Target, the DUF86 domain-containing protein from Catenovulum: MTDGLKLYLNEVQSHIASNLTQLEELREDILNQNFRPRDYRATERLLQLSTEACIGLAKHLTKKIQKVAASDAYQAFKILAENNFITLEELAEWRKIIGMRNSLVHDYLNIDLQVLEQILINQKYLTLSDFTNKAIHILK

Starting minibinder: MAEVLRIADAMVDIADDAVDNGSSDEYYLEIIKVLETFIRILEAAANSEANDEDEKETYRYIARLMRALKAWVEEDIEEREEEQ

Predicted starting complex, target first:
């Protein structure tokens, strides 16, 4: 593994770990009815940044497995599912995550506030952490 | 912020494609120049008082990521020269 790739993986790992800590704090705030309007934007930003990091990891992992350049974010995860690195259930979850990311990026639309609340309350952001840990383990 | 993330994503794809396809040294140098320009913009944004502390930290992260990518491209050129 090259020094450049090591630096990339270390930065992604540190970034996602920090983001998850902040998401847990926001979850505690919403459960304790201490959630301010700006906390919705913080949640959205943390989810967006973590998702982009996971997409980057997925693209690196697909190149390691098959030497195939994924055409887009979803294609990267589809290749991983075809190679049994994630389940079909996980792939369906990633389709939803990427769909929300595309709305933020391409349409400049904020995520529905009730959806953000469900992601926090039900800890749906753990999908990002679980994937990160698996991908980093394989790439290192 | 969405635009900055899209640019970062594109740079990762461009660098990965160049490394995988064994692109010319000239093309690698152009990638490095673009990365250097993007890093300067990111670091300026990270120091701008127009951005809050969370935004500044995000720009710092993306700049570190782009520096890692640049190092990767630079190492690939060196490795190719050593193998010849």
């Amino acid at each position: 593994m090259t020094d450049g790739l090591k630096l990339y993986l270390n930065e992604v790992q540190s970034h996602i770990a920090s983001n998850l800590t902040q998401l847990e704090e926001l979850r505690e705030d919403i459960l304790n009815q201490n959630f301010r309007p700006r906390d919705y934007r913080a949640t959205e930003r943390l989810l967006q940044l973590s998702t982009e990091a996971c997409i980057g990891l997925a693209k690196h992992l697909t190149k390691k497995i098959q030497k195939v350049a994924a055409s887009d974010a979803y294609q990267a995860f589809k290749i991983l599912a075809e190679n049994n690195f994630i389940t079909l259930e996980e792939l369906a979850e990633w389709r939803k995550i990427i769909g929300m990311r595309n709305s933020l990026v391409h349409d400049y639309l904020n995520i529905d506030l009730q959806v953000l609340e469900q992601i926090l309350i039900n800890q749906k952001y753990l999908t990002l952490s679980d994937f990160t840990n698996k991908a980093i383990h394989i790439l290192k | 912020m969405a635009e900055v993330l899209r640019i970062a994503d594109a740079m990762v794809d461009i660098a990965d494609d160049a490394v995988d396809n064994g692109s010319s040294d000239e093309y690698y140098l152009e990638i490095i120049k673009v990365l250097e320009t993007f890093i300067r913009i990111l670091e300026a944004a990270a120091n701008s008082e127009a951005n809050d502390e969370d935004e500044k930290e995000t720009y710092r992260y993306i700049a570190r990521l782009m520096r890692a990518l640049k190092a990767w491209v630079e190492e690939d050129i060196e490795e190719r020269e050593e193998e010849q």

All structures and outcomes here are computed predictions, and none has been tested experimentally.

## Candidate 1: A2M/R6Y

If A2M/R6Y is introduced into the binder's first helix, the predicted verdict for binding is improvement. A2 only grazes the target, whereas the longer M2 lies against target Q48, E52 and V105. Y6 gives up the arginine's hydrogen bonds to target Y108 and the V105 backbone, and just brushes R101. The methionine's added packing may outweigh those losses, though neither mutation is tested alone. This becomes the working design.

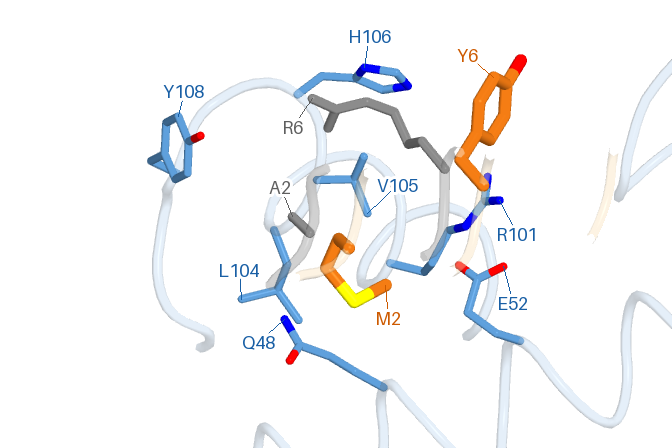
A2M/R6Y near target Q48, E52, R101 and V105, with old side chains in gray, new ones in orange and target residues in blue. These views use one predicted model apiece and draw its polar contacts as dashes; the text goes by what most predictions agree on, which may be fewer bonds.

## Candidate 2: D16L/Y61A

The expectation is that D16L/Y61A leaves binding about unchanged. In helix 1, L16 rests against target H60 and K63, as the aspartate does. In helix 3, trimming Y61 to alanine removes most of its contact with target H15. Both mutations could be neutral, or a gain could be cancelling a loss. The working design stays as it is.

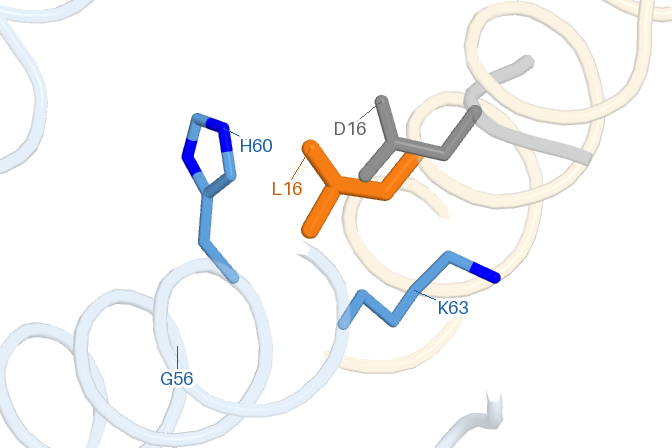
D16L beside target G56, H60 and K63.

## Candidate 3: D16L

Predicted affinity for the D16L variant goes up. The leucine keeps the contacts with target H60 and K63 and also reaches K59. Lysines have long hydrocarbon stems beneath their charged tips, and these, with the histidine ring, plausibly make a good seat for a nonpolar side chain. The result also suggests that Y61A offsets this gain in candidate 2. D16L joins the working design.

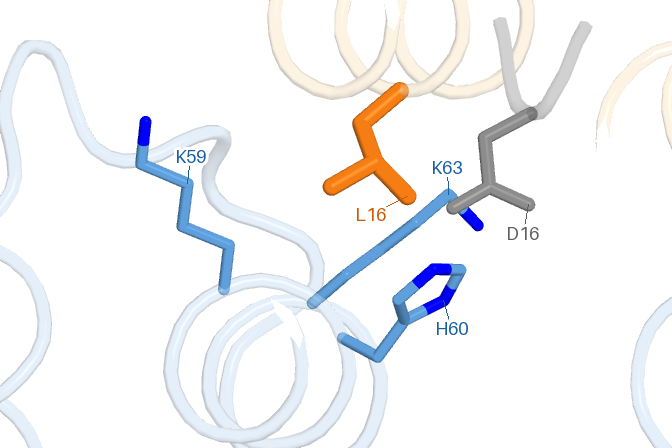
D16L among target K59, H60 and K63.

## Candidate 4: A63I/W72F

Following A63I/W72F, both in helix 3, modelled binding is enhanced. Binder position 63 makes no lasting target contact as either residue. F72 retains the tryptophan's contacts with target T2, G4 and L5 but no longer reaches K63. The smaller ring may fit more comfortably, or the isoleucine may act through the binder's own fold; the contacts do not settle it. Both are carried forward.

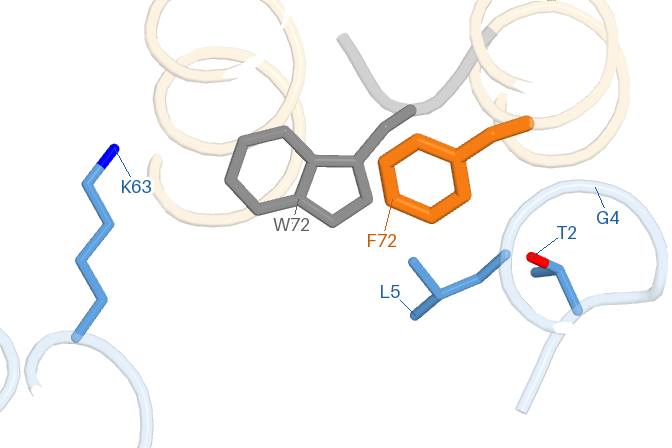
W72F with target T2, G4, L5 and K63.

## Candidate 5: A68I/E79Q

The likely effect of A68I/E79Q is that computed binding gets much weaker. In helix 3, A68 nestles against target L7 and Y8, while I68 holds only L7. Q79 loses the glutamate's faint touch on target T2. Binder E75 also loses hydrogen bonds to target T2 and D3, so the branched isoleucine may be pushing the helix out of place, although its effect is not isolated. Neither mutation is kept.

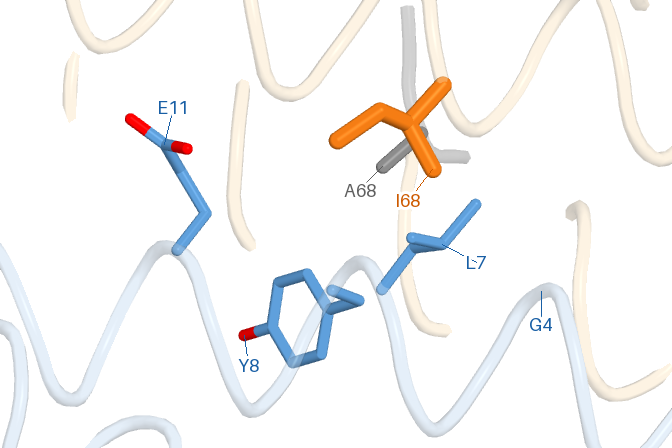
A68I facing target G4, L7, Y8 and E11.

## Candidate 6: D54G/E75N

With D54G/E75N, the predicted verdict is severe impairment. G54 cannot form the aspartate's salt bridge with target R45. Further along helix 3, E75 hydrogen-bonds to target T2 and to the backbone of D3 and G4, whereas the shorter N75 scarcely reaches G4. Polar anchors disappear at both ends of the helix's contact surface, and either loss could matter. The working design is unchanged.

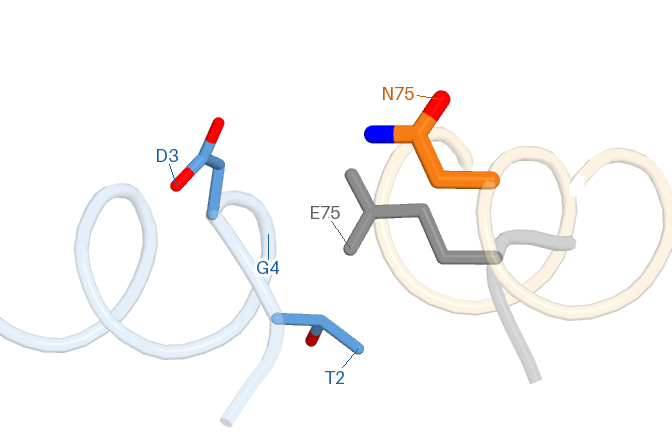
E75N near target T2, D3 and G4.

## Candidate 7: E79D

E79D is expected to leave binding essentially where it is. E79, late in helix 3, only skims target T2, and the shorter aspartate makes no sustained contact. This position appears to lie at the edge of the interface, where shortening an acid matters little. The mutation is not adopted.

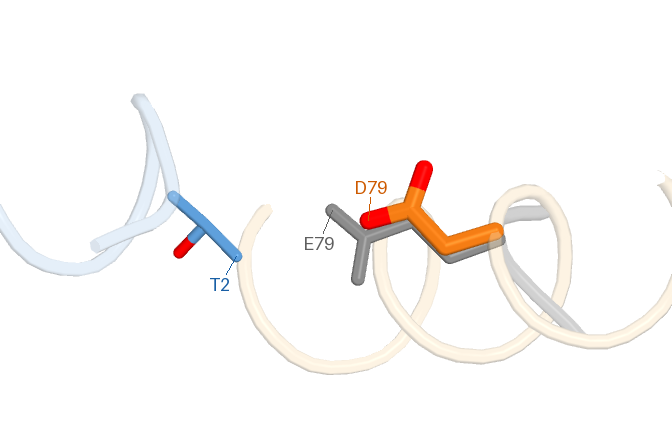
E79D and target T2.

## Candidate 8: L65M/E79Y

Predicted affinity for the L65M/E79Y variant drops sharply. L65, midway along helix 3, sits against target Y8 and E11, and methionine keeps only Y8. Y79 finds no steady partner. Since position 79 looks peripheral, the swap of branched leucine for a more flexible chain is the likelier cause, but the tyrosine cannot be ruled out. Both are discarded.

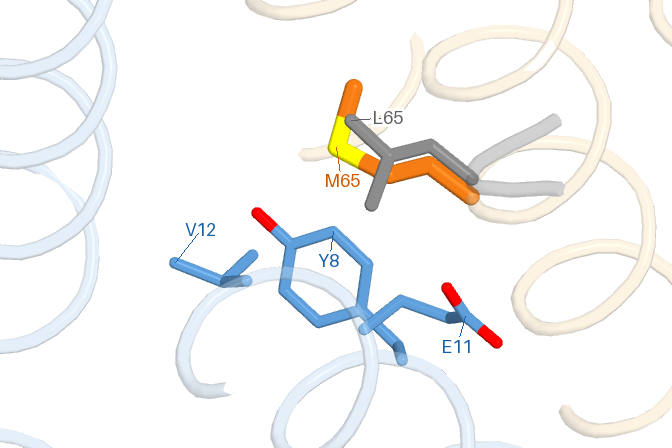
L65M against target Y8, E11 and V12.

## Candidate 9: E75L

Following E75L, computed binding is greatly reduced, and the binder can no longer be placed reliably on the target. Leucine cannot make the glutamate's hydrogen bonds to target T2, D3 and G4. Backbone NH groups at the start of a helix, as here, lack their usual partners and welcome a carboxylate. That benefit seems to outweigh any repulsion from the acidic side chain of target D3. E75 stays.

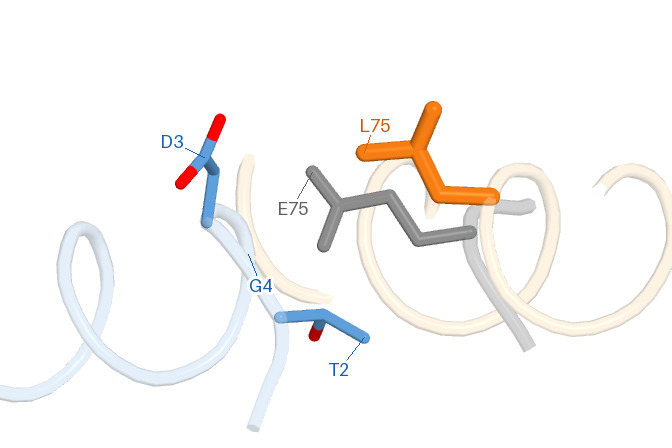
E75L beside target T2, D3 and G4.

## Candidate 10: L65F/A71G

The predicted effect of L65F/A71G is that binding gets far weaker. The bound arrangement becomes uncertain, so the new contacts cannot be read. A rigid phenyl ring may not fit where L65 meets target Y8 and E11. A71 has little more than a glancing contact with target G4, but glycine there could loosen helix 3. The pair is set aside.

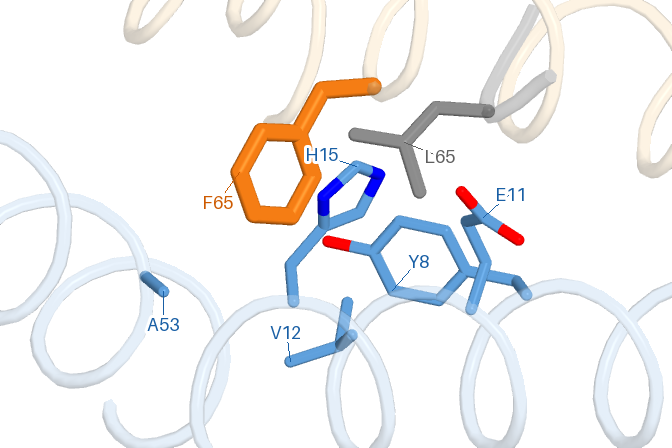
L65F among target Y8, E11, V12, H15 and A53.

## Candidate 11: L65M/E75Q

If L65M/E75Q is introduced, the predicted result is a large impairment, with no dependable model of the complex. Glutamine has the reach of glutamate but lacks its charge, so it may hold the backbone of target D3 and G4 less well. Methionine again replaces the leucine next to target Y8 and E11. Both positions are already suspected of being sensitive, and their shares cannot be separated. Neither change is retained.

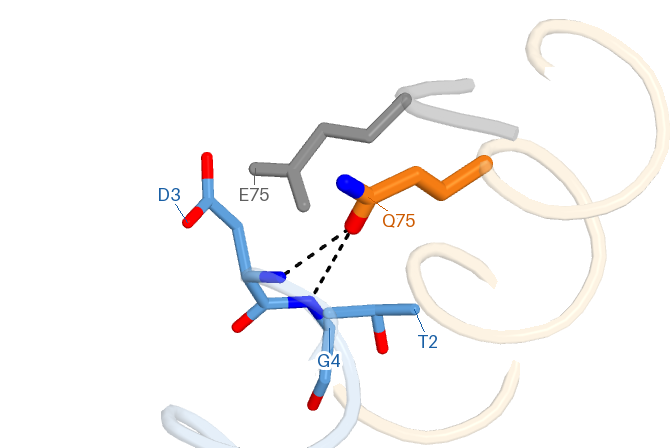
E75Q with target T2, D3 and G4.

## Candidate 12: D17E/R64L

The prediction is that D17E/R64L weakens binding greatly, leaving the binder's placement unresolved. In the working design, D17 in helix 1 forms a salt bridge with target K63, and R64 in helix 3 forms one with target E11. E17 preserves its charge, while L64 offers the acid no partner. That makes R64L the more plausible cause, though it is not tested alone. The working design stands.

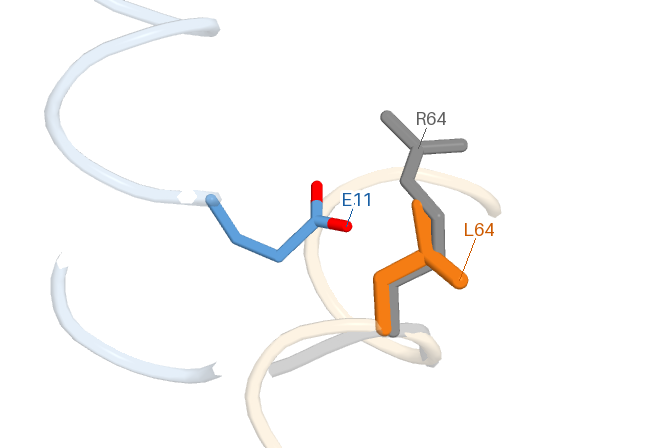
R64L near target E11, with the variant laid onto the earlier design's pose.

## Candidate 13: D9N/D20Q

Predicted affinity for the D9N/D20Q variant rises. In helix 1, D9 sits close to the like charge of target E52. The neutral N9 instead hydrogen-bonds to both the side chain and the backbone of E52. D20 has no consistent contact at this stage, and Q20 lightly touches target K63 and K67. Turning a repulsion into hydrogen bonds is the clearest explanation, although Q20 may contribute. Both enter the working design.

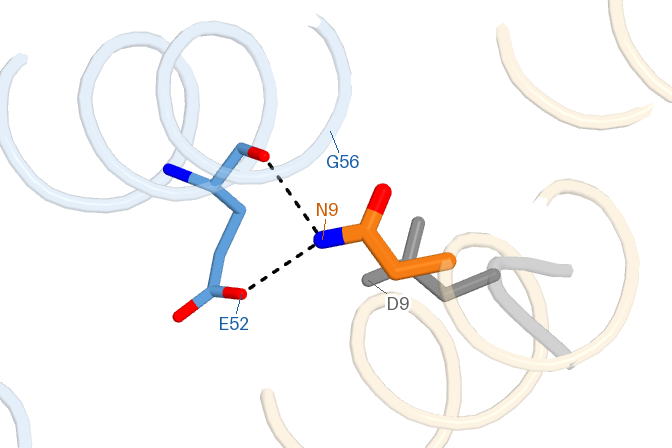
D9N beside target E52 and G56.

## Candidate 14: Y61P/R64Q

Following Y61P/R64Q, modelled binding is much reduced, and no trustworthy bound position emerges. Proline removes the ring that covers target E11 and H15, and it tends to disrupt a helix from within. Glutamine cannot reproduce the salt bridge from R64 to target E11. Either could undo this stretch of helix 3, and neither is carried forward.

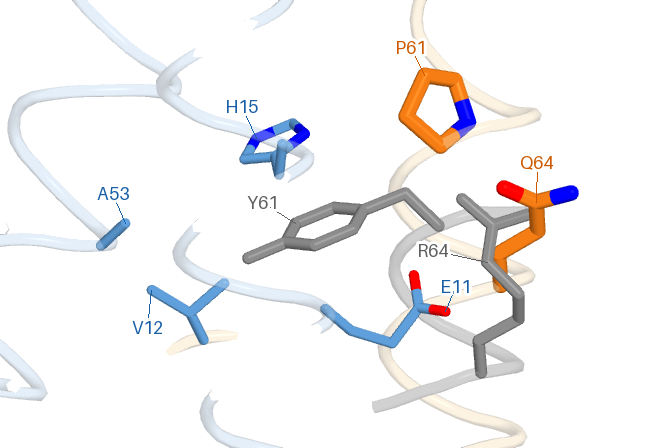
Y61P/R64Q facing target E11, V12, H15 and A53.

## Candidate 15: L16N

The expected effect of L16N is that binding becomes much weaker. Asparagine still touches target K63 but loses H60, and binder D13 loses its salt bridge to K63. Leucine has now fared better than both a charged and a neutral polar residue of similar size, which suggests that this patch rewards nonpolar surface. L16 is kept.

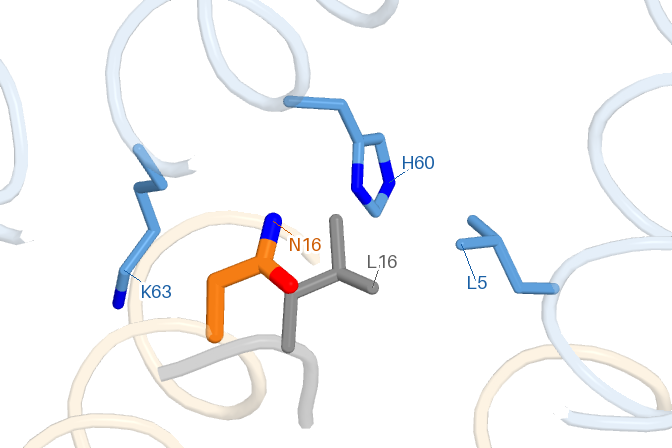
L16N with target L5, H60 and K63.

## Candidate 16: Y6N/F72L

With Y6N/F72L, the predicted verdict is major impairment. In the working design, Y6 now lies across target E52, R101 and V105, whereas N6 makes only slight contact with V105. L72 keeps target G4 and L5 but loses T2. The hydrogen bond from binder N9 to the target's E52 backbone also goes. Each helix gives up a broad aromatic surface, and either loss may be responsible. Both rings stay.

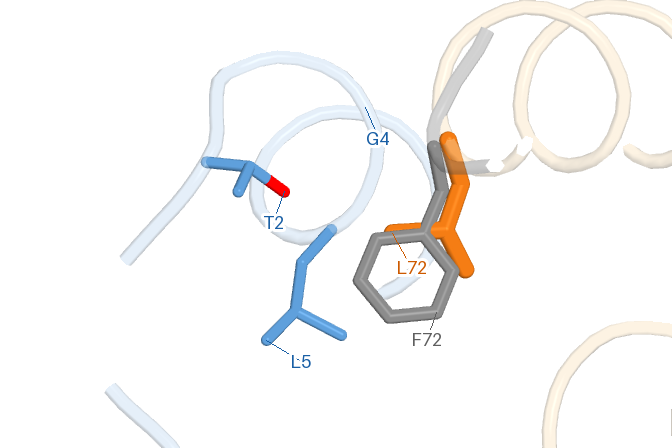
F72L near target T2, G4 and L5.

## Candidate 17: A71K

A71K is expected to strengthen binding. The alanine in helix 3 hardly meets target G4, while the lysine extends along D3, G4 and L7. Its long stem probably supplies useful packing. The positive charge may also suit the neighbourhood of target D3, though no salt bridge is seen. A71K is added to the working design.

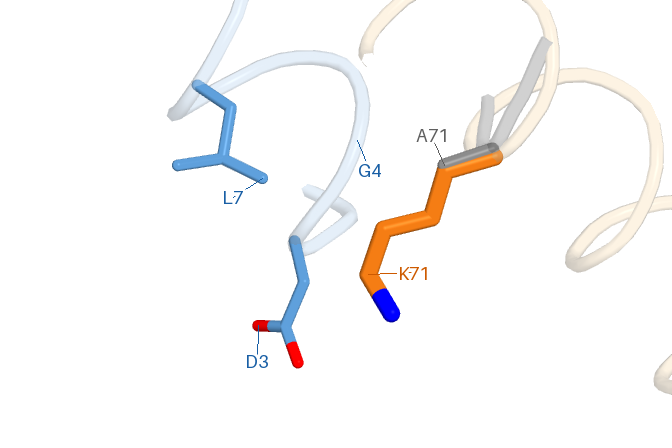
A71K alongside target D3, G4 and L7.

## Candidate 18: M11L/V12A

Predicted affinity for the M11L/V12A variant goes up. Position 11 in helix 1 has no persistent target contact before or after, and A12 touches target Y8 as the valine does. Elsewhere, binder L69 now meets Y8 and Q20 settles against target K63, while N9 loses its hydrogen bond to the side chain of target E52 and D13 its salt bridge to target K59. The helices may seat slightly differently, but these mixed changes do not clearly explain the gain. Both mutations are kept.

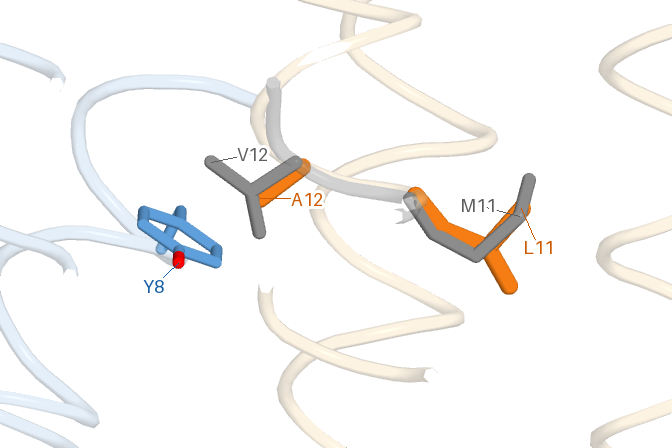
V12A and M11L with target Y8.

## The resulting design

Candidate 18 is the best overall, with a confidently modelled interface and far better predicted binding than the start. It carries A2M/R6Y/D9N/M11L/V12A/D16L/D20Q/A63I/A71K/W72F.

Final sequence: MMEVLYIANALADIALDAVQNGSSDEYYLEIIKVLETFIRILEAAANSEANDEDEKETYRYIIRLMRALKKFVEEDIEEREEEQ

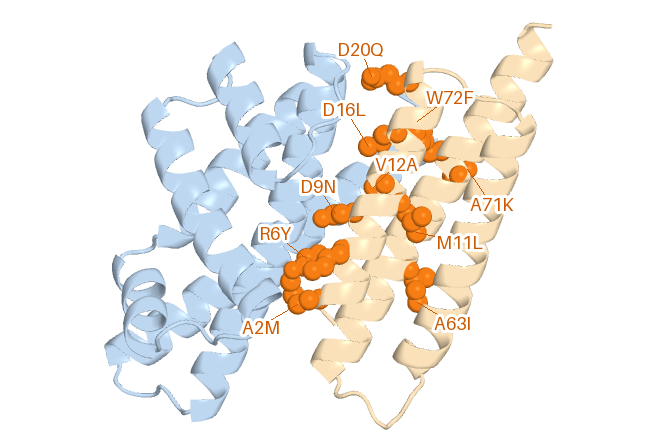
The whole final complex, with the target in pale blue, the binder in pale orange and side chains that differ from the start as orange spheres.

## What this target wants

Along binder helix 1, the predictions favor methionine at 2 and tyrosine at 6 to cover the patch around target Q48, E52, R101 and V105, with a neutral hydrogen-bonding residue at 9 facing E52. Position 16 prefers leucine against target H60 and K63, while the acids at 13 and 17 pair with K63.

Along helix 3, they favor tyrosine at 61 over target H15 and arginine at 64 opposite E11. Leucine at 65 and a small residue at 68 fit beside target Y8. Lysine at 71, phenylalanine at 72 and glutamate at 75 gather around the start of the target's first helix, where the glutamate hydrogen-bonds to the backbone.

The best-supported choices are L16, K71 and E75, each tested by a single mutation; the rest rely on paired changes or modelled contacts. The predictions argue against a small polar residue at 16 and a hydrophobic one at 75. More tentatively, they advise against an acid at 9, extra bulk at 68, replacing L65, stripping the charge from 64, removing the rings at 6, 61 and 72, or putting glycine or proline into helix 3.